Engineer: A phenylalanine on one of the target's helices sits among several hydrophobic side chains of our nanobody. The target is an ABM domain-containing protein from Malaciobacter: MKTTVFIFATLHPKKDSFEKVSEIIKSIIDNTRKEVGCIEFNLYEDFEKKKLYLYEQWRDELSITKHFTYDYTLKAIANLKDYQEKETDVIKMKKIK

The starting nanobody, numbered sequentially along its chain, is: QVQLQESGGGLVQPGGSLRLSCSASGSIYKIYLMGWYRQALGKQRELVANIADDGTAKYIDSVKGRFTISRDNAKNMVYLQMNSLKPEDTAVYFCNAFITDRPDSNRFHFYWGQGTQVTVSS

The two are predicted to dock like this:
Amino acid sequence: MKTTVFIFATLHPKKDSFEKVSEIIKSIIDNTRKEVGCIEFNLYEDFEKKKLYLYEQWRDELSITKHFTYDYTLKAIANLKDYQEKETDVIKMKKIK
Amino acid sequence: QVQLQESGGGLVQPGGSLRLSCSASGSIYKIYLMGWYRQALGKQRELVANIADDGTAKYIDSVKGRFTISRDNAKNMVYLQMNSLKPEDTAVYFCNAFITDRPDSNRFHFYWGQGTQVTVSS
Repeated sequence: MKTTVFIFATLHPKKDSFEKVSEIIKSIIDNTRKEVGCIEFNLYEDFEKKKLYLYEQWRDELSITKHFTYDYTLKAIANLKDYQEKETDVIKMKKIK
Repeated sequence: QVQLQESGGGLVQPGGSLRLSCSASGSIYKIYLMGWYRQALGKQRELVANIADDGTAKYIDSVKGRFTISRDNAKNMVYLQMNSLKPEDTAVYFCNAFITDRPDSNRFHFYWGQGTQVTVSS
């Protein structure tokens, strides 16, 4: 039985780039959710700290690798480079309960 | 820690060729994806080509038929063969990789190199 994969990602916008980083991620949400291997892909904000988070669920690790081969994903990665103070954290998680 | 180092840039005449190399060093278990991006002066960084660990390659339309990406998984190397170069290809070329550092790691990491300049000019 294949085990689904959960991802928690943290984006680190520069001080004046919160909205720009949000816009970039929003631009790929619809396409990402249409990917066969994507179960969940949701963007969240901490509006007090101006941080952005993604909670993701994928059918398997191969689905995640495929996600990073699509043109819209790669364009977003390139566009984010100038607006983040450091690279996105991507953490694989297991569901406990 | 992982470091990406590009090499092979330089000045070339239109119609010429260059081969870029990128080596990944440090704590590396698996490299899922390696790619080449470029950034021309005053422009946003754009994808050029990427290649997955199974050898599947993708290219932007403007370089199809002229550029070839390849990788050597044993050496943690990625290459970009650039033929029929045009002035429009002038840019800093950056290597990018999506990596894990241990077999049991729950973390994925994106790394960028510092870039190598490619200038196509007579």

How do they meet?

Analyst: All the structures and binding outcomes here are computed, and none is measured. Target Phe68 touches binder Leu33, Phe98 and Phe110. The nanobody's framework lies against target Leu74, Ala78 and Lys81, while CDR3 pairs its backbone with a target strand at Val90 and Lys92. Each mutant is compared with the template, the best design up to that point.

Engineer: What does L33V do in CDR1?

Analyst: The modelled interface improves, and this mutant becomes the template. Valine rests against target Phe68 as leucine does, and binder Asn50 gains a hydrogen bond to the backbone of target Thr69. The shorter side chain may let its neighbours settle against the helix.

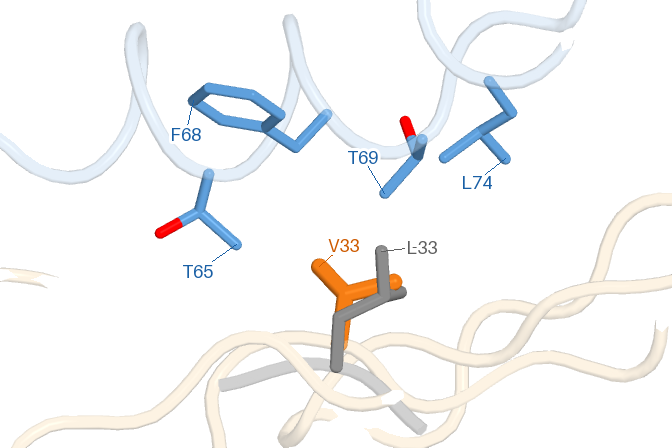
L33V is shown with target Thr65, Phe68, Thr69 and Leu74, with the old side chain gray, the new one orange and target residues blue. In every panel, a dashed line is a polar contact in that particular model; a bond that most other predictions lack is treated as absent in the text.

Engineer: What about Y32F, N50T and F110I, one in each CDR?

Analyst: The modelled interface deteriorates sharply, with no reliable placement of the binder. In the template, Tyr32 grazes target Glu61 and Thr65, Asn50 contacts target Thr69 and Leu74, and Phe110 lies against target Phe68 and Ile77. Any of the changes could be responsible.

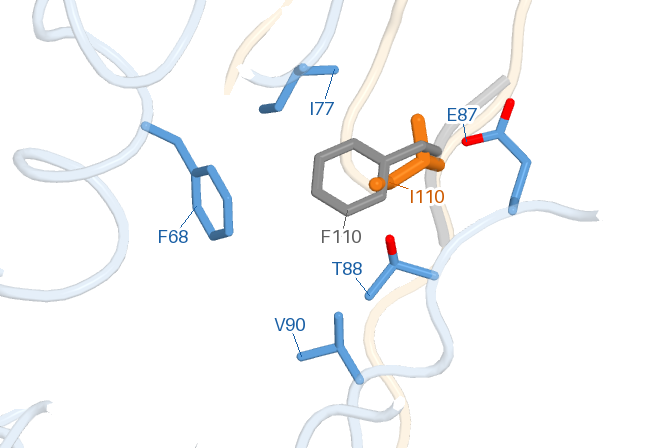
F110I is shown with target Phe68, Ile77, Glu87, Thr88 and Val90.

Engineer: And V33L, with K58R in CDR2 and F98L in CDR3?

Analyst: This mutant is predicted to bind far more weakly, and its position is uncertain. The template's Val33 and Phe98 both touch target Phe68, and its Lys58 hydrogen-bonds to target Thr69. Each change preserves charge or hydrophobicity, so shape may be the trouble, though their effects cannot be separated.

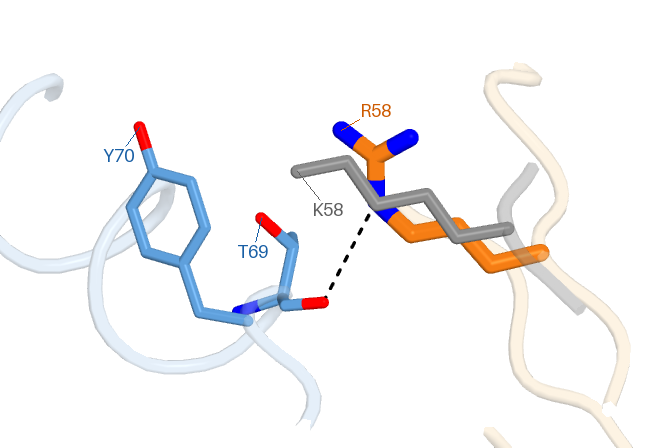
K58R appears beside target Thr69 and Tyr70.

Engineer: How does F110M fare alone?

Analyst: The modelled interaction gets much weaker, leaving no trustworthy arrangement. Methionine is hydrophobic but flexible, and this template may depend on a rigid ring against target Phe68 and Ile77.

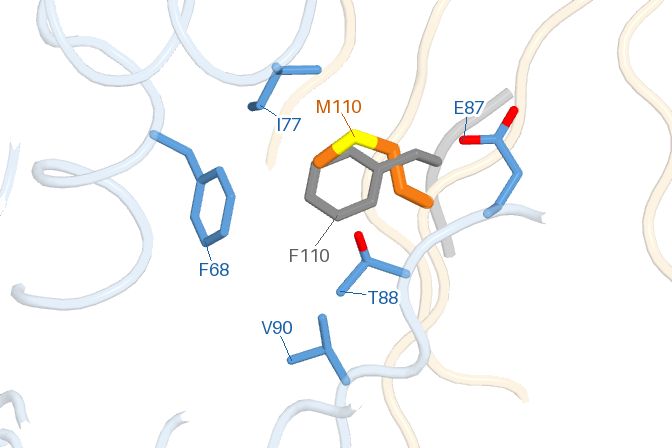
F110M appears with target Phe68, Ile77, Glu87, Thr88 and Val90.

Engineer: What happens with A52G in CDR2?

Analyst: Predicted binding is essentially unchanged, so the template stays. Alanine only brushes target Thr65 and Thr69, and glycine makes no lasting contact. Binder Asn50 also loses its hydrogen bond to target Thr69, suggesting that this bond matters little by itself.

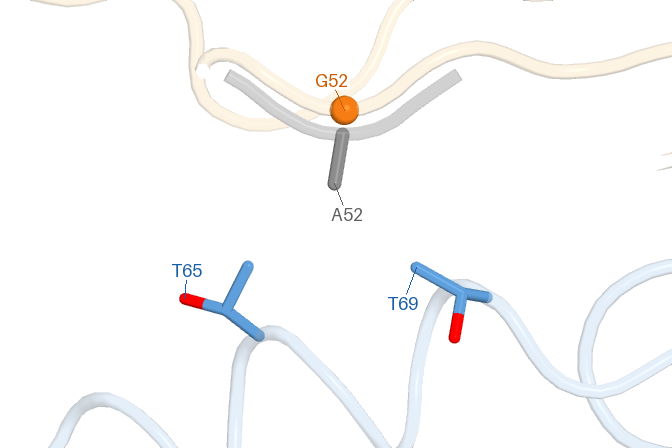
A52G is drawn with target Thr65 and Thr69.

Engineer: And S105Y in CDR3?

Analyst: The modelled interface deteriorates badly, and the binder has no dependable position. Serine lightly touches target Lys92. A bulky ring might disturb the loop, but that faint contact does not explain the loss.

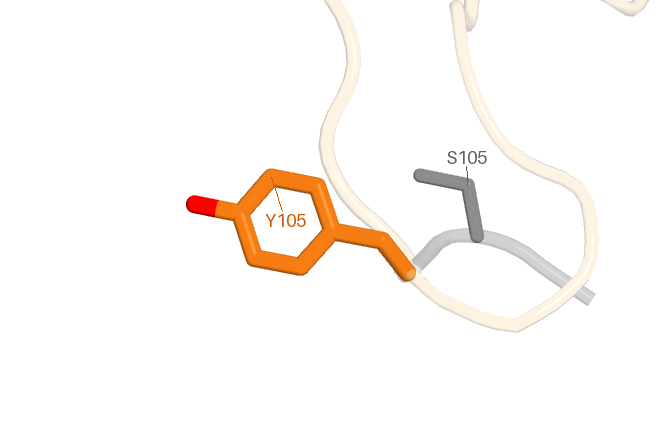
S105Y is shown with no target residue near enough to draw.

Engineer: Further along CDR3, what does F108R do?

Analyst: It is predicted to bind more weakly. Arginine keeps the backbone hydrogen bond with target Val90 and forms a salt bridge with target Glu61. However, it gives up phenylalanine's packing against target Ile7 and Val90 and brings positive charge near target Lys92. Those costs appear to outweigh the salt bridge.

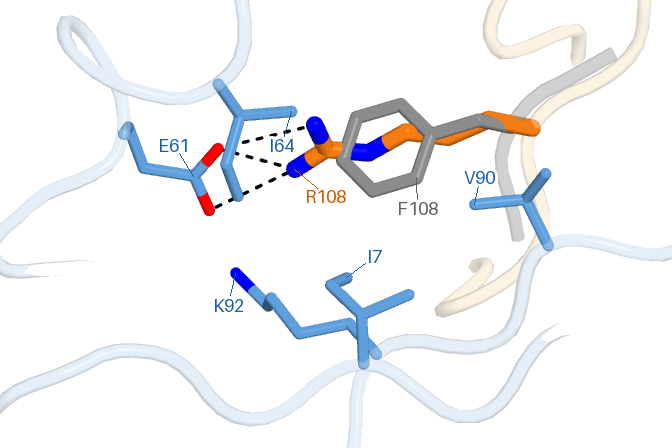
F108R is shown among target Ile7, Glu61, Ile64, Val90 and Lys92.

Engineer: What about F110L?

Analyst: The modelled interaction gets far weaker, with no convincing bound structure. Leucine may not reproduce the ring's fit against target Phe68 and Ile77. In this template, hydrophobicity alone seems insufficient there.

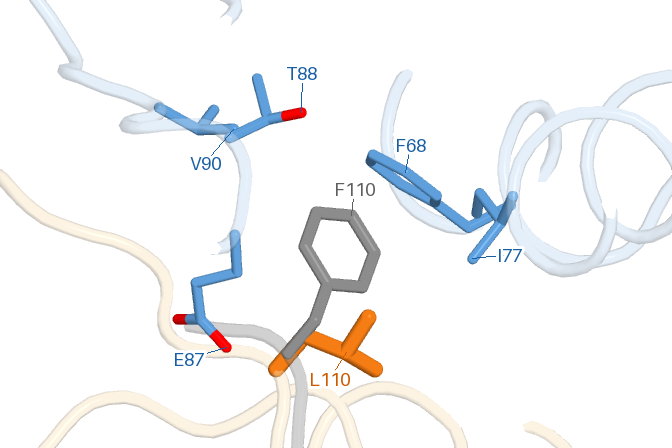
F110L is drawn with target Phe68, Ile77, Glu87, Thr88 and Val90.

Engineer: How do V33M and the CDR3 change N106M fare together?

Analyst: Predicted binding is much weaker, and the binder cannot be placed reliably. Val33 touches target Phe68 in the template, while Asn106 packs against target Lys92 and pairs with its backbone. Methionine could crowd the first site or unsettle the second, but neither change is isolated.

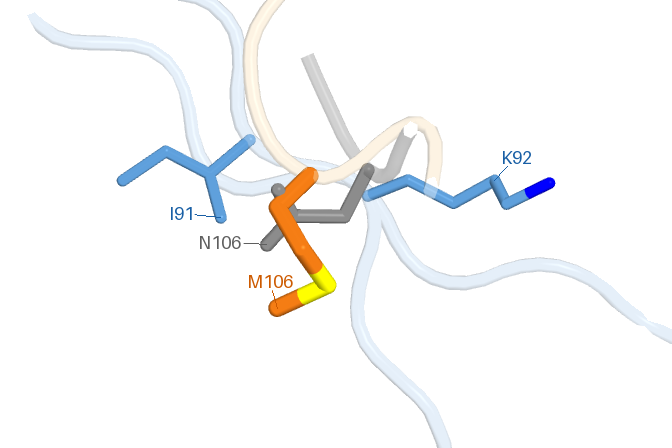
N106M appears beside target Ile91 and Lys92.

Engineer: What does F108Y do?

Analyst: The modelled interaction gets stronger, and Tyr108 joins the template. Its ring retains the packing on target Ile7 and Val90, its backbone still pairs with that valine, and its hydroxyl adds a hydrogen bond to target Glu61. Unlike arginine, tyrosine reaches the acid while keeping the hydrophobic contacts and adding no charge, which probably explains the difference.

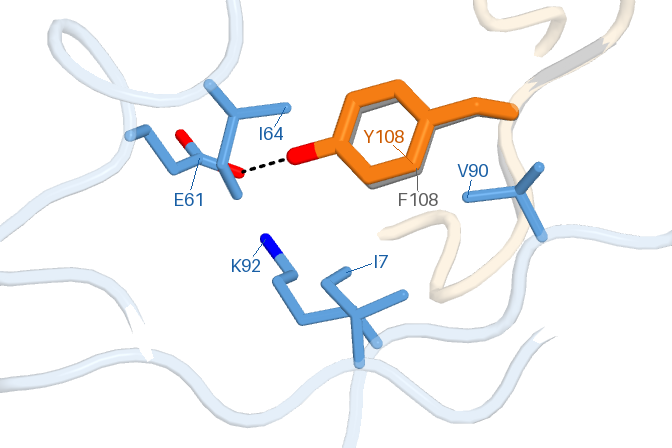
F108Y is shown among target Ile7, Glu61, Ile64, Val90 and Lys92.

Engineer: And D53E in CDR2?

Analyst: This mutant is predicted to bind more tightly and becomes the template. Neither acid makes persistent contact with the target, although binder Tyr32 now rests on target Thr65. The effect may be indirect, and the contacts leave its cause unclear.

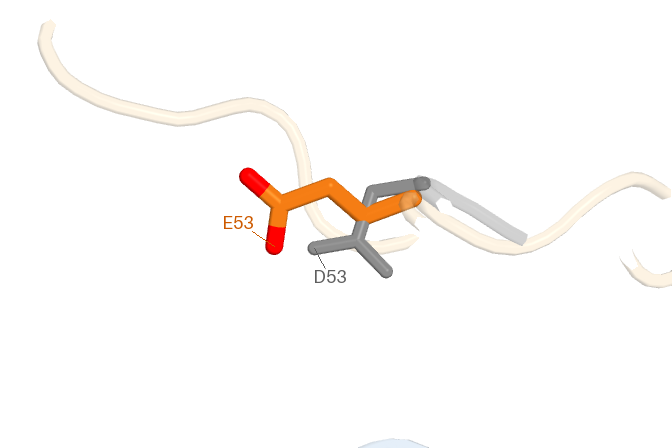
D53E is shown with no target residue close enough to include.

Engineer: What does K58R do by itself?

Analyst: The modelled interface deteriorates greatly. Arginine keeps a hydrogen bond to target Thr69 and adds packing there and on target Tyr70. Elsewhere, binder Tyr32, Tyr108 and Phe110 lose their packing on target Thr65, Lys92 and Val90, respectively. Accommodating the larger charged group may compromise the wider fit.

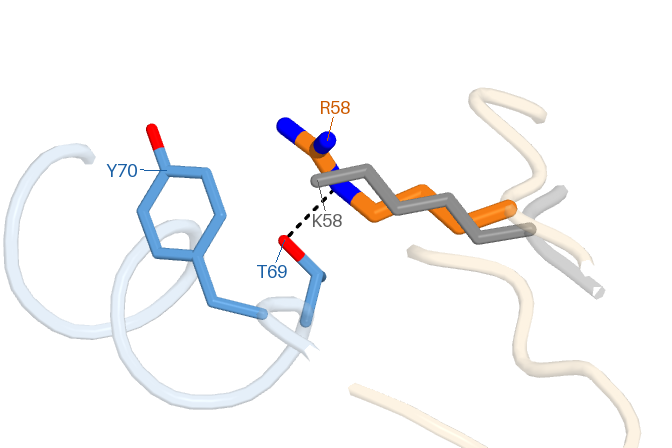
K58R is drawn with target Thr69 and Tyr70.

Engineer: How about Y32Q, N50M and I99L, spread across the CDRs?

Analyst: The modelled interface improves, and all three enter the template. Met50 touches target Thr69 as well as Leu74, plausibly suiting that partly nonpolar patch better than asparagine. Gln32 stays against target Thr65 but lacks tyrosine's hydrogen bond to target Glu61. Binder position 99 has no stable contact either way.

Other contacts rearrange. Binder Phe98 reaches target Ile64, Ser105 gains a backbone hydrogen bond to target Lys92, and Phe110 trades target Ile77 for Glu87. Binder Tyr37 and Tyr108 lose packing on target Leu74 and Glu61, respectively. No single change can take the credit.

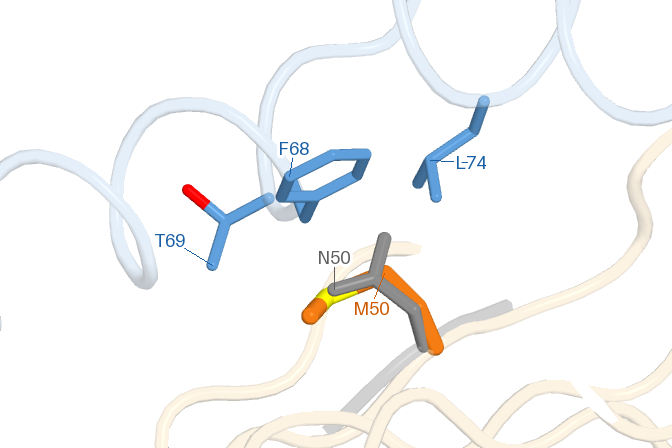
N50M appears with target Phe68, Thr69 and Leu74.

Engineer: What happens with R107G and F110M together in CDR3?

Analyst: The mutant is predicted to bind more tightly, so both are carried forward. Glycine gives up arginine's packing on target Ile91 and only skims the strand. Met110 touches target Phe68 and Ile77, where phenylalanine touches Phe68, Glu87 and Val90. Binder Gln44 also gains contact with target Asn79.

F110M alone does very poorly in an earlier template, so its surroundings evidently matter. Glycine may free the loop to seat methionine, but the intervening changes could also be responsible.

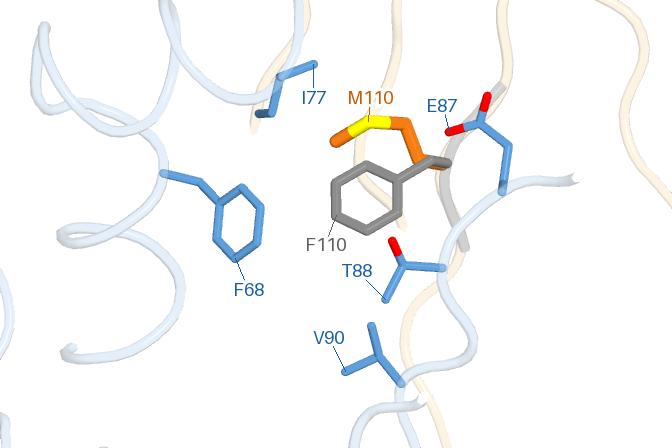
F110M is shown with target Phe68, Ile77, Glu87, Thr88 and Val90.

Engineer: And Q32E with Y108L?

Analyst: The modelled interaction gets much weaker, with no credible placement. The template's Tyr108 contacts target Ile7, Ile64, Val90 and Lys92 and hydrogen-bonds to target Glu61, and leucine has neither its ring nor its hydroxyl. Replacing binder Gln32, which lies on target Thr65, may also put negative charge near that glutamate. Either change could hurt.

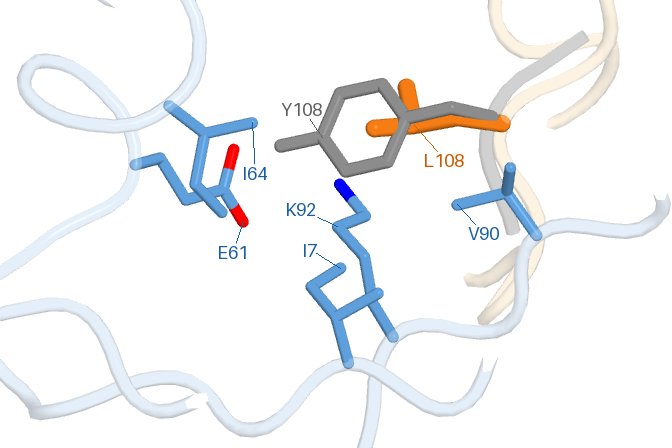
Y108L is drawn among target Ile7, Glu61, Ile64, Val90 and Lys92.

Engineer: What does G107P do?

Analyst: The modelled interface deteriorates severely. Proline, like glycine, only brushes the target strand, but the binder shifts. Framework Gln44 and Arg45 lose their packing on target Asn79 and Lys81, although this also separates two positive charges. Proline's constrained backbone may reshape CDR3 and tilt the nanobody.

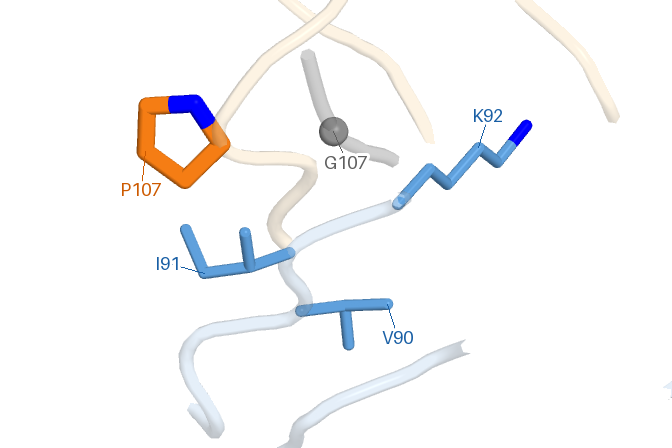
G107P appears beside target Val90, Ile91 and Lys92.

Engineer: How does F98I fare?

Analyst: It is predicted to bind more weakly. Isoleucine still touches target Phe68 but lacks phenylalanine's contact with target Ile64. Binder Tyr108 gains contact with target Phe68 as Met110 loses it, and binder Gln44 leaves target Asn79. The smaller, branched side chain seems unable to span the patch.

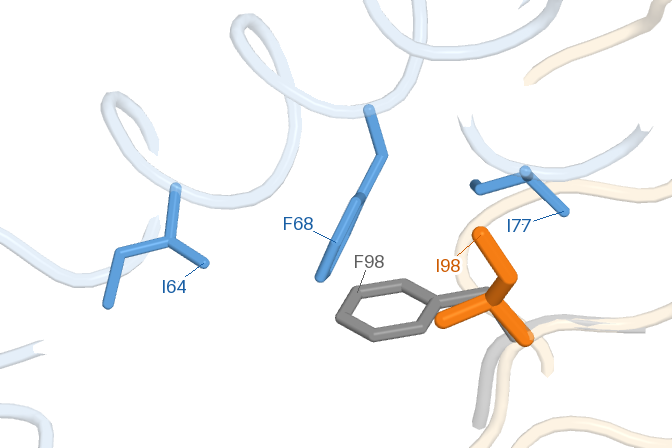
F98I is shown with target Ile64, Phe68 and Ile77.

Engineer: What about K58L?

Analyst: The modelled interaction gets far weaker, and the binder's position becomes uncertain. Lysine donates a hydrogen bond to the backbone of target Thr69, which leucine's side chain cannot do. Taken with the arginine mutant, this suggests that both lysine's polar tip and its shape matter.

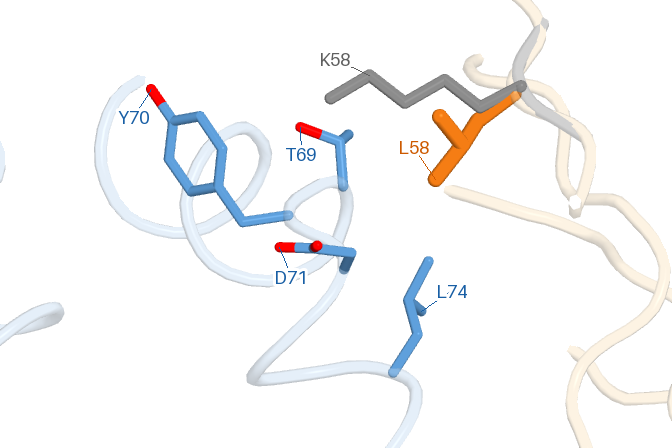
K58L is laid onto the earlier design's pose, with target Thr69, Tyr70, Asp71 and Leu74.

Engineer: And F98K?

Analyst: This mutant is predicted to bind much more weakly. Lysine touches target Phe68 but misses Ile64. Binder Gln32 and Val33 lose contact with target Thr65 and Phe68, respectively, although Lys58 gains packing on target Thr69. A charge in this hydrophobic patch is probably costly.

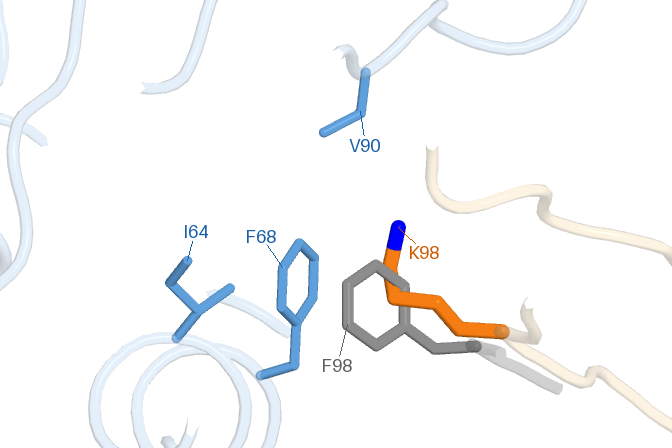
F98K is drawn with target Ile64, Phe68 and Val90.

Engineer: Which design is best overall?

Analyst: The one carrying Y32Q, L33V, N50M, D53E, I99L, R107G, F108Y and F110M. It is predicted to bind far more tightly than the starting nanobody, and its interface is modelled with confidence. Its sequence is: QVQLQESGGGLVQPGGSLRLSCSASGSIYKIQVMGWYRQALGKQRELVAMIAEDGTAKYIDSVKGRFTISRDNAKNMVYLQMNSLKPEDTAVYFCNAFLTDRPDSNGYHMYWGQGTQVTVSS

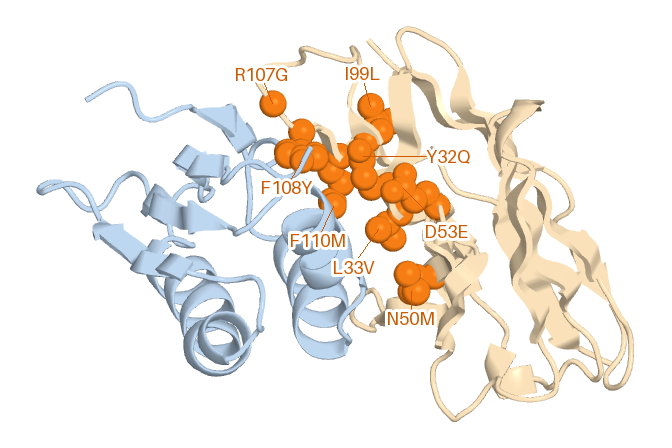
The whole final complex shows the target in pale blue and the binder in pale orange, with side chains that differ from the start as orange spheres.

Engineer: So what does this target want from a binder?

Analyst: The predictions favor hydrophobic cover around target Phe68: a compact valine at binder position 33, a phenylalanine at 98 that also reaches target Ile64, and phenylalanine or methionine at 110. Methionine there is favored only in the later design with Gly107.

Along the target strand, they favor backbone pairing from binder Asn106 and Tyr108, with the tyrosine's ring against target Ile7 and Val90 and its hydroxyl at target Glu61. Target Thr69 is best served by a hydrogen bond from binder Lys58. Binder Met50 and Leu47 cover target Leu74, while framework Tyr37, Gln44, Arg45 and Trp112 meet the target from Ile77 to Lys81, although their individual contributions are untested.

The predictions argue against positive charge at binder positions 98 and 108, a smaller side chain at 98, arginine or leucine at 58, tyrosine at 105 and proline at 107. Leucine at 110 is also disfavored where it is tried, so even a swap between hydrophobic residues needs judging in its own surroundings.